# Side-chain replacements in a minibinder against 1-deoxy-D-xylulose-5-phosphate synthase

The target is 1-deoxy-D-xylulose-5-phosphate synthase, represented by a sequence that may cover only one domain.

Target sequence: MPDRIMYVQLKTGYDLDRGPSWVGWVRFSKTWKTAYFHGRTLRRWPGMFDANFFDADSGEEFWLSGPKRDRTDGRYSRQQPEVDEDAREAYEAFLQGGSLPGKERG

Its site combines hydrophobic side chains on strands and loops with many lysines and arginines. The binder is a helical miniprotein of 78 residues.

Starting binder: MSKKERLKKDLVEYAKRIEKAKDFEERKEIAQELADKYKDDPELSEVVTSLKYMFELDFPELPSEDDVDELWEEFLNQ

A model of the two together, with the target as the first chain:
């Protein structure tokens, strides 16, 4: 199962990218239709502009994307994500121009 | 040209278009076009769907020919 460091934002209950957000390791299914993050099972949400996954248990909608080097991961908000401890070193290196690691893809 | 070689050629061309996309909606449209091109090929449907989703996740590094090789080995070469 491929692992990627991702930007993750909770959309349900918030406007203009003001929801809580994280940068952390996300594990994806082989088809990339399911993501596992923070104990959640997130399913691919077809075709939405500002959400692409939903929590299979709670129905909450999320936005997942590769993080941006310029820290503009939220379109309308300057809130910075909470960076998970186990992704912090790699994410900080990425912000300085490095590449993000892929655990299962080498 | 083999199916694998054709897909790799398409990936390179679609990645160039996605690099020039002005917003997420255009990226999504371009990724869907690639998926639609192969929608009637049951052998490749999972590979192409996976490539589509990778483009839609907006990774800092775009999918490459190596990703085709890895997906191919994972889904087709068993």
């Amino acid at each position: 199962m491929p692992d990627r460091i991702m930007y993750v934002q909770l959309k349900t209950g918030y406007d203009l990218d003001r929801g809580p957000s994280w940068v952390g390791w996300v594990r994806f299914s082989k088809t990339w239709k399911t993501a596992y993050f923070h104990g959640r099972t997130l399913r691919r949400w077809p075709g939405m502009f500002d959400a692409n996954f939903f929590d299979a248990d709670s129905g909450e909608e999320f936005w997942l994307s590769g993080p941006k080097r310029d820290r503009t991961d939220g379109r309308y908000s300057r809130q910075q994500p909470e960076v998970d401890e186990d992704a912090r070193e790699a994410y900080e290196a990425f912000l300085q121009g490095g590449s993000l690691p892929g655990k299962e893809r080498g | 040209m083999s199916k694998k070689e054709r897909l790799k050629k398409d990936l390179v061309e679609y990645a160039k278009r996605i690099e020039k996309a002005k917003d997420f909606e255009e990226r999504k449209e371009i990724a869907q076009e690639l998926a639609d091109k192969y929608k009637d090929d049951p052998e490749l449907s999972e590979v192409v769907t996976s490539l589509k989703y990778m483009f839609e996740l907006d990774f800092p590094e775009l999918p490459s020919e190596d990703d085709v090789d890895e997906l191919w080995e994972e889904f087709l070469n068993q």

Binder helix 3 sets Leu57 against target Met6, Phe28, Phe53 and Leu64, while binder Glu56 forms a salt bridge with target Arg44. The following loop and helices 2 and 4 also contact the target.

All structures and outcomes here are computed predictions, not laboratory measurements. Each mutant is compared with the parent, meaning the best design so far.

## Ser50Ala + Phe75Leu

Ser50Ala + Phe75Leu is predicted to boost binding and becomes the parent. Both old side chains only graze target Thr31. Now Ala50, on helix 3, rests against that threonine, and Leu75, on helix 4, meets target Lys30. Either closer fit could explain the gain.

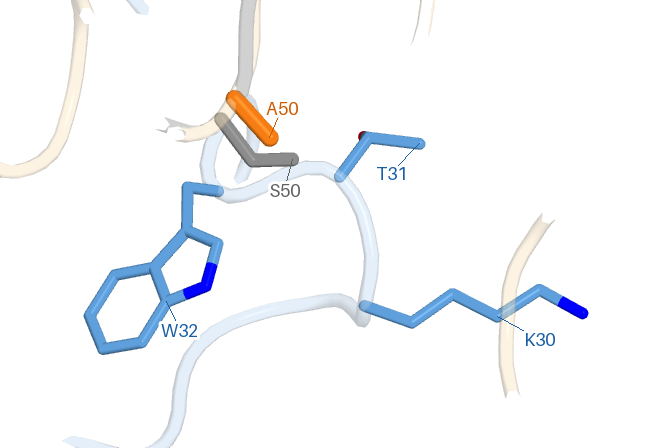
Ser50Ala, with the old side chain gray, the new one orange, and target Lys30, Thr31 and Trp32 blue. Here and below, any dashes link polar atoms that lie close in one sampled model; the text follows the consensus of the predictions, so the two can differ.

## Tyr53Asp + Phe59Leu + Asp66Lys

This mutant scores below the parent. On helix 3, Asp53 forms salt bridges with target Lys33 and Arg44 but gives up tyrosine's contact with target Trp32. Loop residue 59 loses target Arg4, and the charge reversal on helix 4 breaks a bridge to target Lys103. The new charge pairs apparently cannot cover these losses.

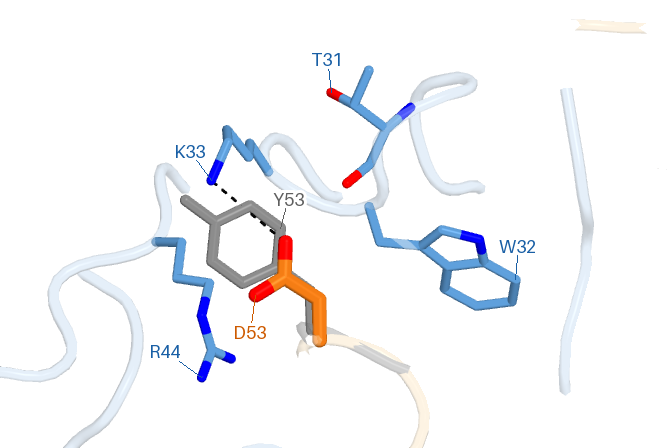
Tyr53Asp beside target Trp32, Lys33 and Arg44.

## Phe59Tyr + Pro60Asn

Predicted binding is weaker with Phe59Tyr + Pro60Asn. Phe59 lies against target Arg4, Met6 and Trp32, whereas tyrosine merely brushes target Gly66. Asn60 keeps proline's contact with target Phe94. The added hydroxyl may suit this patch poorly, or the loop may need proline's rigidity.

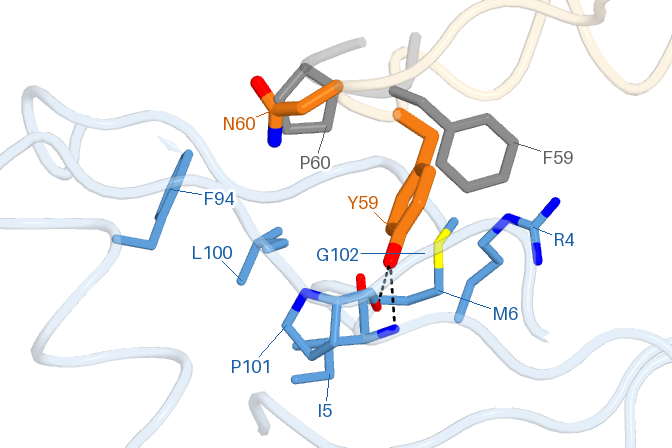
Phe59Tyr + Pro60Asn with target Arg4, Met6, Phe94 and Leu100.

## Tyr53Phe + Leu71Val

The calculation disfavors Tyr53Phe + Leu71Val. Phenylalanine retains tyrosine's partners, target Trp32, Lys33 and Arg44, while the shorter Val71 on helix 4 loses a glancing contact with target Lys30. The cost may be indirect, since binder Leu57 also parts from target Leu64, and binder Glu70 from target Lys103.

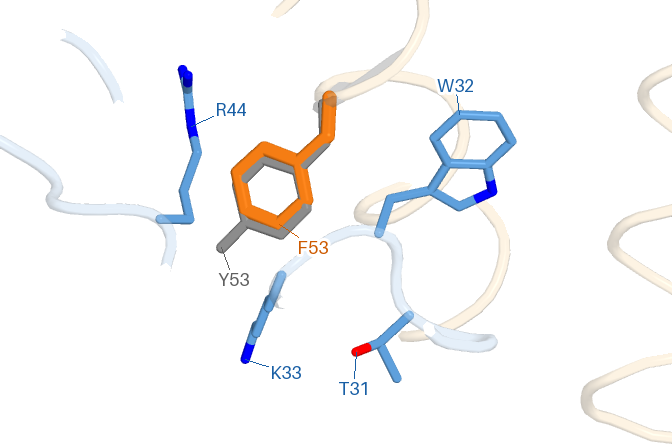
Tyr53Phe beside target Trp32, Lys33 and Arg44.

## Leu75His

Leu75His alone is predicted to diminish binding. The side chain shifts from target Lys30 to target Thr31. Leucine probably matches the nonpolar stem of lysine better than a polar imidazole ring does.

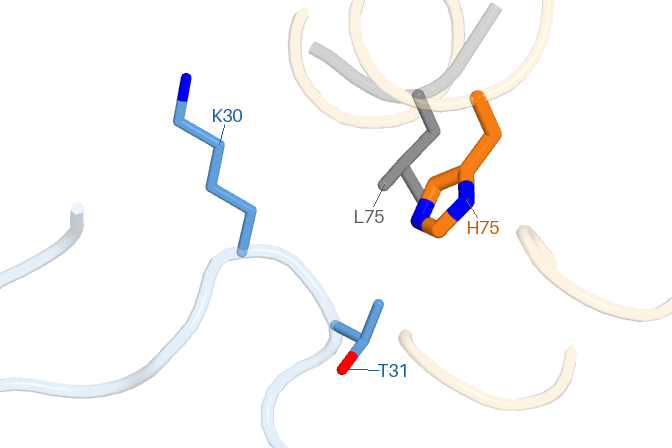
Leu75His next to target Lys30 and Thr31.

## Phe59Leu + Pro60Glu

Phe59Leu + Pro60Glu leaves predicted affinity essentially unchanged, so the parent stays. Leu59 holds target Met6 and Trp32 without reaching target Arg4. Glu60 exchanges contact with target Phe94 for a salt bridge to target Arg69, so gains and losses may cancel.

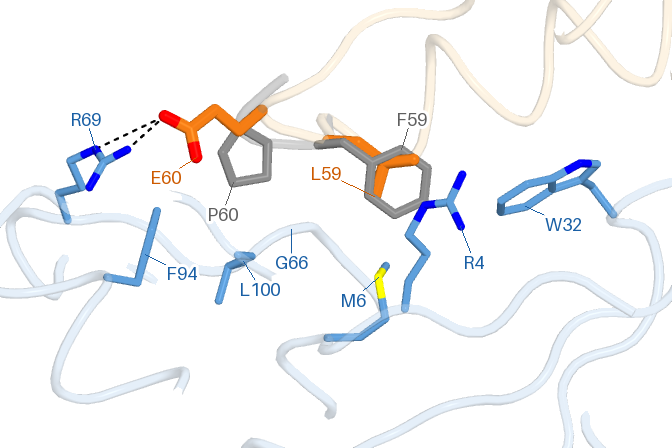
Phe59Leu + Pro60Glu among target Met6, Trp32, Arg69 and Phe94.

## Phe24Arg + Phe59Leu

This pair scores above the parent, and both replacements are carried forward. On helix 2, Arg24 preserves phenylalanine's contact with target Trp63 and adds a hydrogen bond to the backbone of target Phe49, despite the nearby positive charge of target Arg75. Leu59 again keeps target Met6 and Trp32. The new bond is a plausible source of the gain, though neither replacement is tested alone.

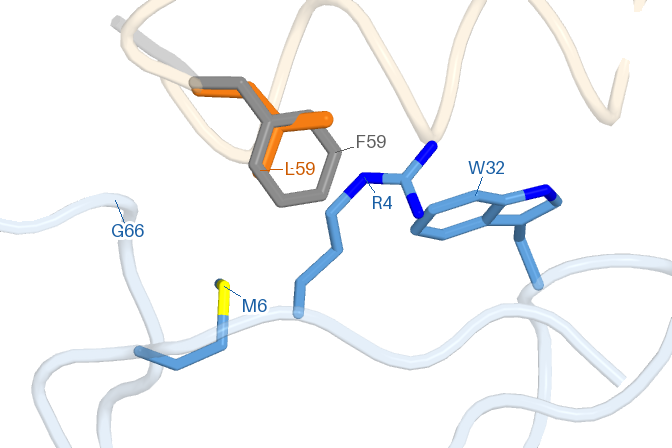
Phe59Leu with target Arg4, Met6 and Trp32.

## Arg24Tyr + Asp66Lys + Leu75Ile

The mutant scores about level with the parent and is not kept. Tyr24 still leans on target Trp63, shedding both the backbone hydrogen bond and the potential repulsion from target Arg75. Lys66 only skims target Glu104, and Ile75, like the leucine in this parent, touches the target lightly.

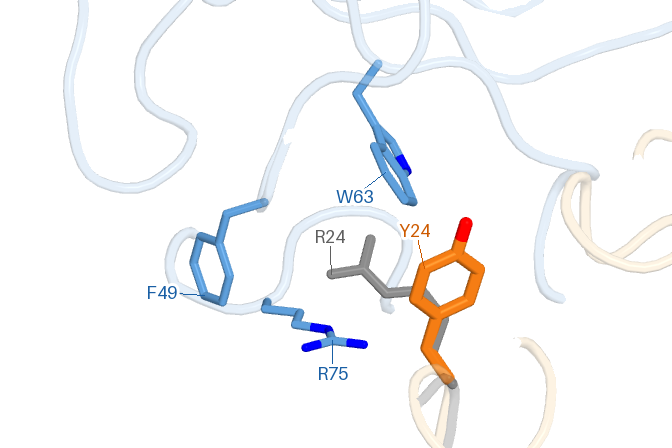
Arg24Tyr near target Phe49, Trp63 and Arg75.

## Leu59Phe + Pro60Lys

Predicted affinity is much lower with Leu59Phe + Pro60Lys. Phe59 regains target Arg4, but Lys60 loses proline's contacts with target Pro67 and Leu100 and brings positive charge close to target Arg69. Because earlier parents carry Phe59, lysine is the likelier cause.

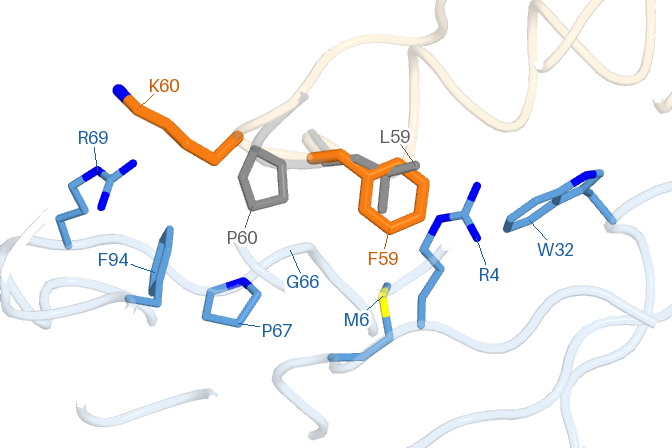
Leu59Phe + Pro60Lys with target Arg4, Pro67, Arg69 and Phe94.

## Ala50Leu + Pro60Tyr + Leu71Gln

This combination is strongly disfavored by the calculation. It yields no reliable binding arrangement, so its contacts cannot be read. Larger residues might crowd target Thr31 at binder position 50, or target Pro67, Phe94 and Leu100 at binder position 60. Polar Gln71 might also unsettle the binder's fold.

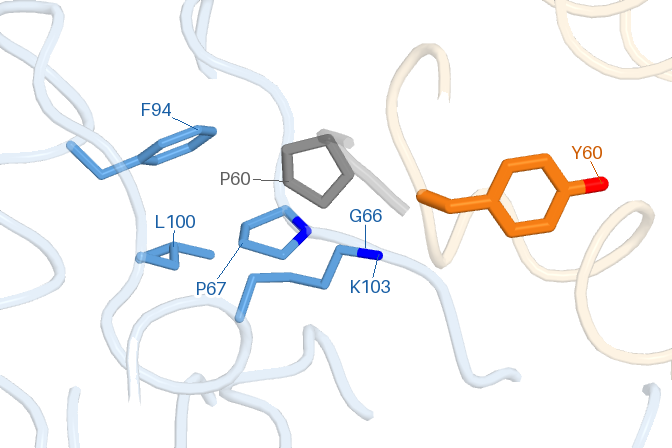
Pro60Tyr, overlaid on the parent's pose, near target Pro67, Phe94 and Leu100.

## Ile18Val

Ile18Val makes no appreciable difference to predicted binding and is dropped. Neither side chain on helix 1 has a lasting contact with the target, which probably explains why trimming a carbon matters little.

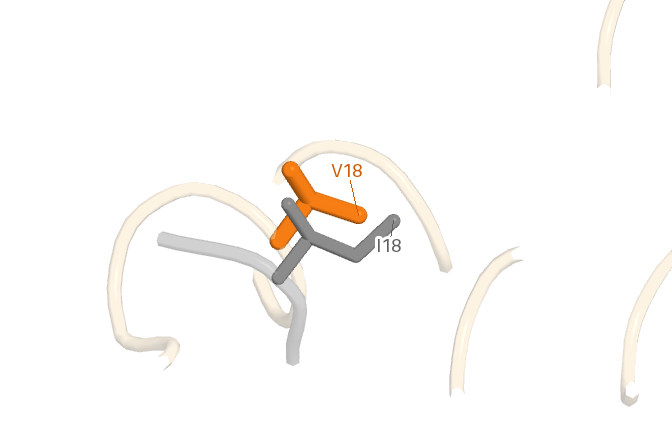
Ile18Val, with no target residue near enough to draw.

## Tyr53Trp + Leu71Phe

Tyr53Trp + Leu71Phe scores far below the parent. Trp53 keeps target Lys33 and Arg44, adding a hydrogen bond from its backbone to the latter, but loses target Trp32, which Phe71 now presses against. Binder Glu74 also leaves target Lys30. The enlarged side chains may be too bulky for this surface.

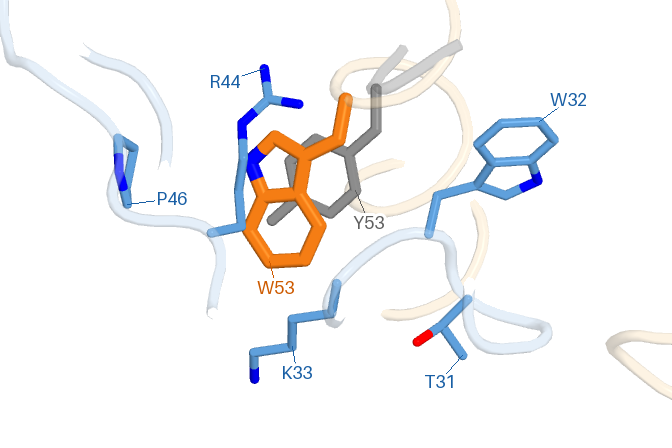
Tyr53Trp beside target Trp32, Lys33, Arg44 and Pro46.

## Tyr53Ile + Met54Gln + Ser64Asn

Predicted binding is stronger, and all three replacements enter the parent. Ile53 covers target Trp32, Lys33 and Arg44 as tyrosine does, so these contacts need no ring. Neighboring Gln54 retains methionine's contact with target Trp32, while loop residue 64 loses a faint touch on target Lys103.

Elsewhere, binder Ala50 leaves target Thr31, but binder Glu46 and Asp58 gain salt bridges to target Lys33 and Lys68, respectively. The benefit may come from a reseating of helix 3.

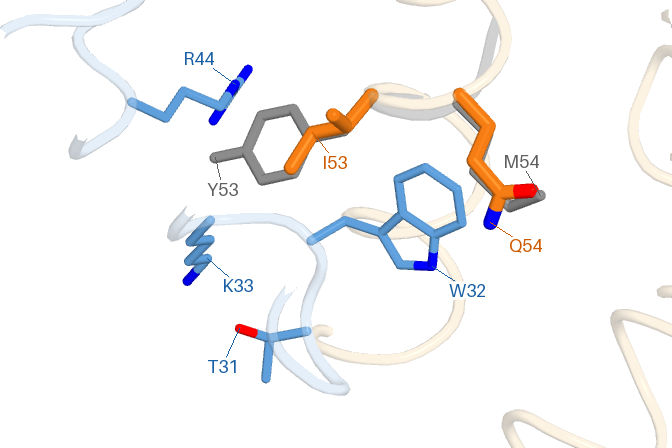
Tyr53Ile + Met54Gln with target Trp32, Lys33 and Arg44.

## Arg24Lys + Gln54Ile + Leu57Arg

These replacements are predicted to diminish binding sharply, and the mutant cannot be placed with confidence. In the parent, Arg24 pairs with target Asp50, Gln54 meets target Trp32, and Leu57 nestles among target Met6, Phe28, Trp32 and Leu64. Putting charged arginine into that hydrophobic pocket is the most likely problem, although the other changes may contribute.

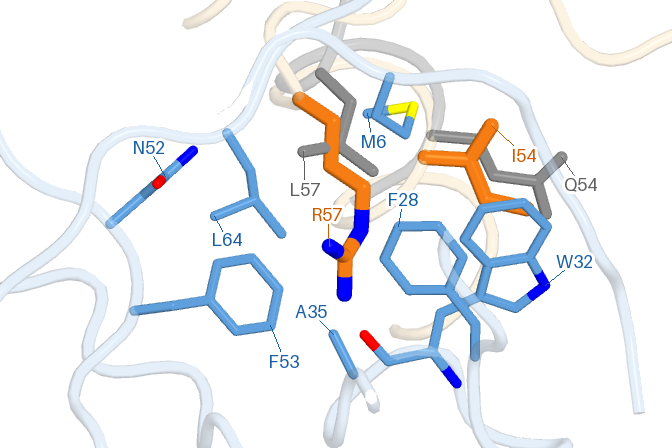
Gln54Ile + Leu57Arg, overlaid on the parent's pose, with target Met6, Phe28, Trp32 and Leu64.

## Glu56Leu + Asp67Glu

Predicted binding is far weaker for Glu56Leu + Asp67Glu, and no dependable complex emerges. Leucine cannot maintain the salt bridge from Glu56 to target Arg44. On helix 4, Glu67 preserves the charge that pairs with target Lys103 but changes its reach. Losing the acid at position 56 seems the more serious change.

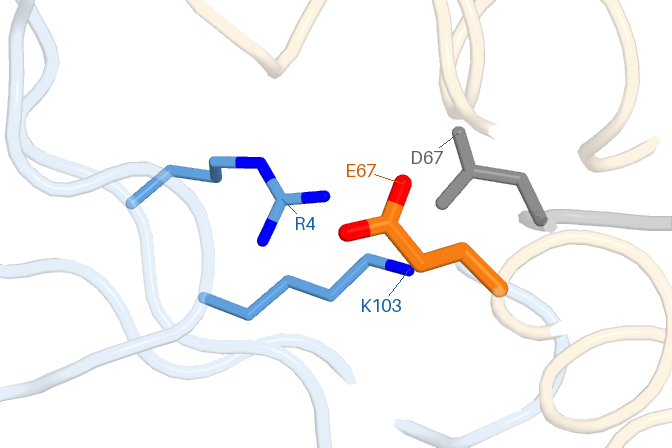
Asp67Glu, overlaid on the parent's pose, near target Arg4 and Lys103.

## Asp58Gly

Asp58Gly is favored by the calculation and is kept. This loop residue surrenders its salt bridge to target Lys68 and only brushes target Gly66. Farther away, binder Arg24 settles against target Arg75, and binder Lys28 hydrogen-bonds to the backbone of target Pro46. Glycine allows backbone angles that other residues resist, which may let the binder sit more comfortably.

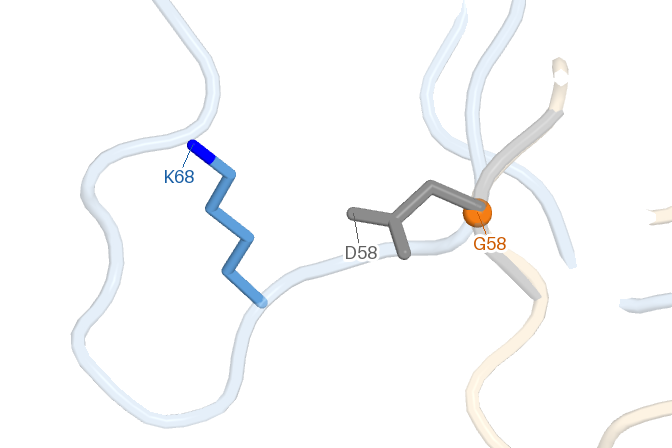
Asp58Gly beside target Lys68.

## Ile53Trp + Pro60Gln

Ile53Trp + Pro60Gln has much lower predicted affinity than the parent. Tryptophan again loses target Trp32. Gln60 keeps target Phe94 and hydrogen-bonds to the backbone of target Leu100, but lacks proline's fit against target Gly66 and Pro67. Helix 2 also loses its polar links to target Asp50 and Pro46, suggesting a wider disturbance.

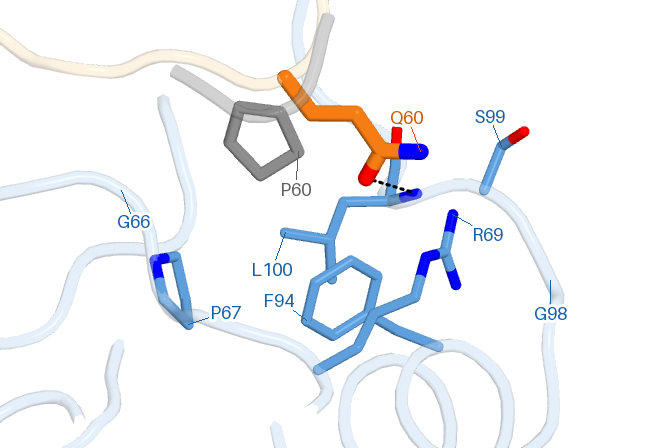
Pro60Gln among target Gly66, Pro67, Phe94 and Leu100.

## The final design and what the target wants

The best design carries Phe24Arg + Ser50Ala + Tyr53Ile + Met54Gln + Asp58Gly + Phe59Leu + Ser64Asn + Phe75Leu. It scores far above the starting binder, and its interface is predicted with confidence.

Final binder: MSKKERLKKDLVEYAKRIEKAKDREERKEIAQELADKYKDDPELSEVVTALKIQFELGLPELPNEDDVDELWEELLNQ

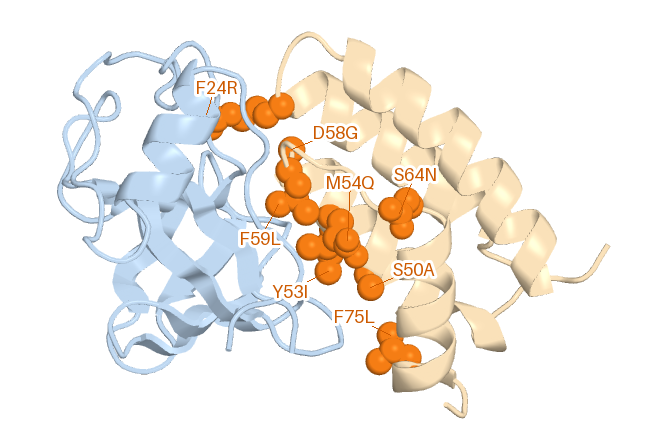
The final complex, with the target pale blue, the binder pale orange, and side chains that differ from the start as orange spheres.

The predictions favor a compact nonpolar center. Binder Leu57 fills the pocket at target Met6 and Phe28 and makes a backbone hydrogen bond with target Gly66. Binder Ile53 and Leu59 lie against target Trp32, and binder Pro60 fits target Pro67, Phe94 and Leu100. Single replacements support glycine over aspartate at binder position 58 and leucine over histidine at 75.

Around this center, the favored design answers the target's positive charges with acids: binder Glu25, Glu46, Glu56 and Asp67 pair with target Arg75, Lys33, Arg44 and Lys103, respectively. Binder Arg24 both covers target Trp63 and pairs with target Asp50.

The binder changes to avoid, inferred from mutants with several replacements, are a charge at 57, loss of the acid at 56, tryptophan or aspartate at 53, and replacement of Pro60, especially by a positive or bulky side chain.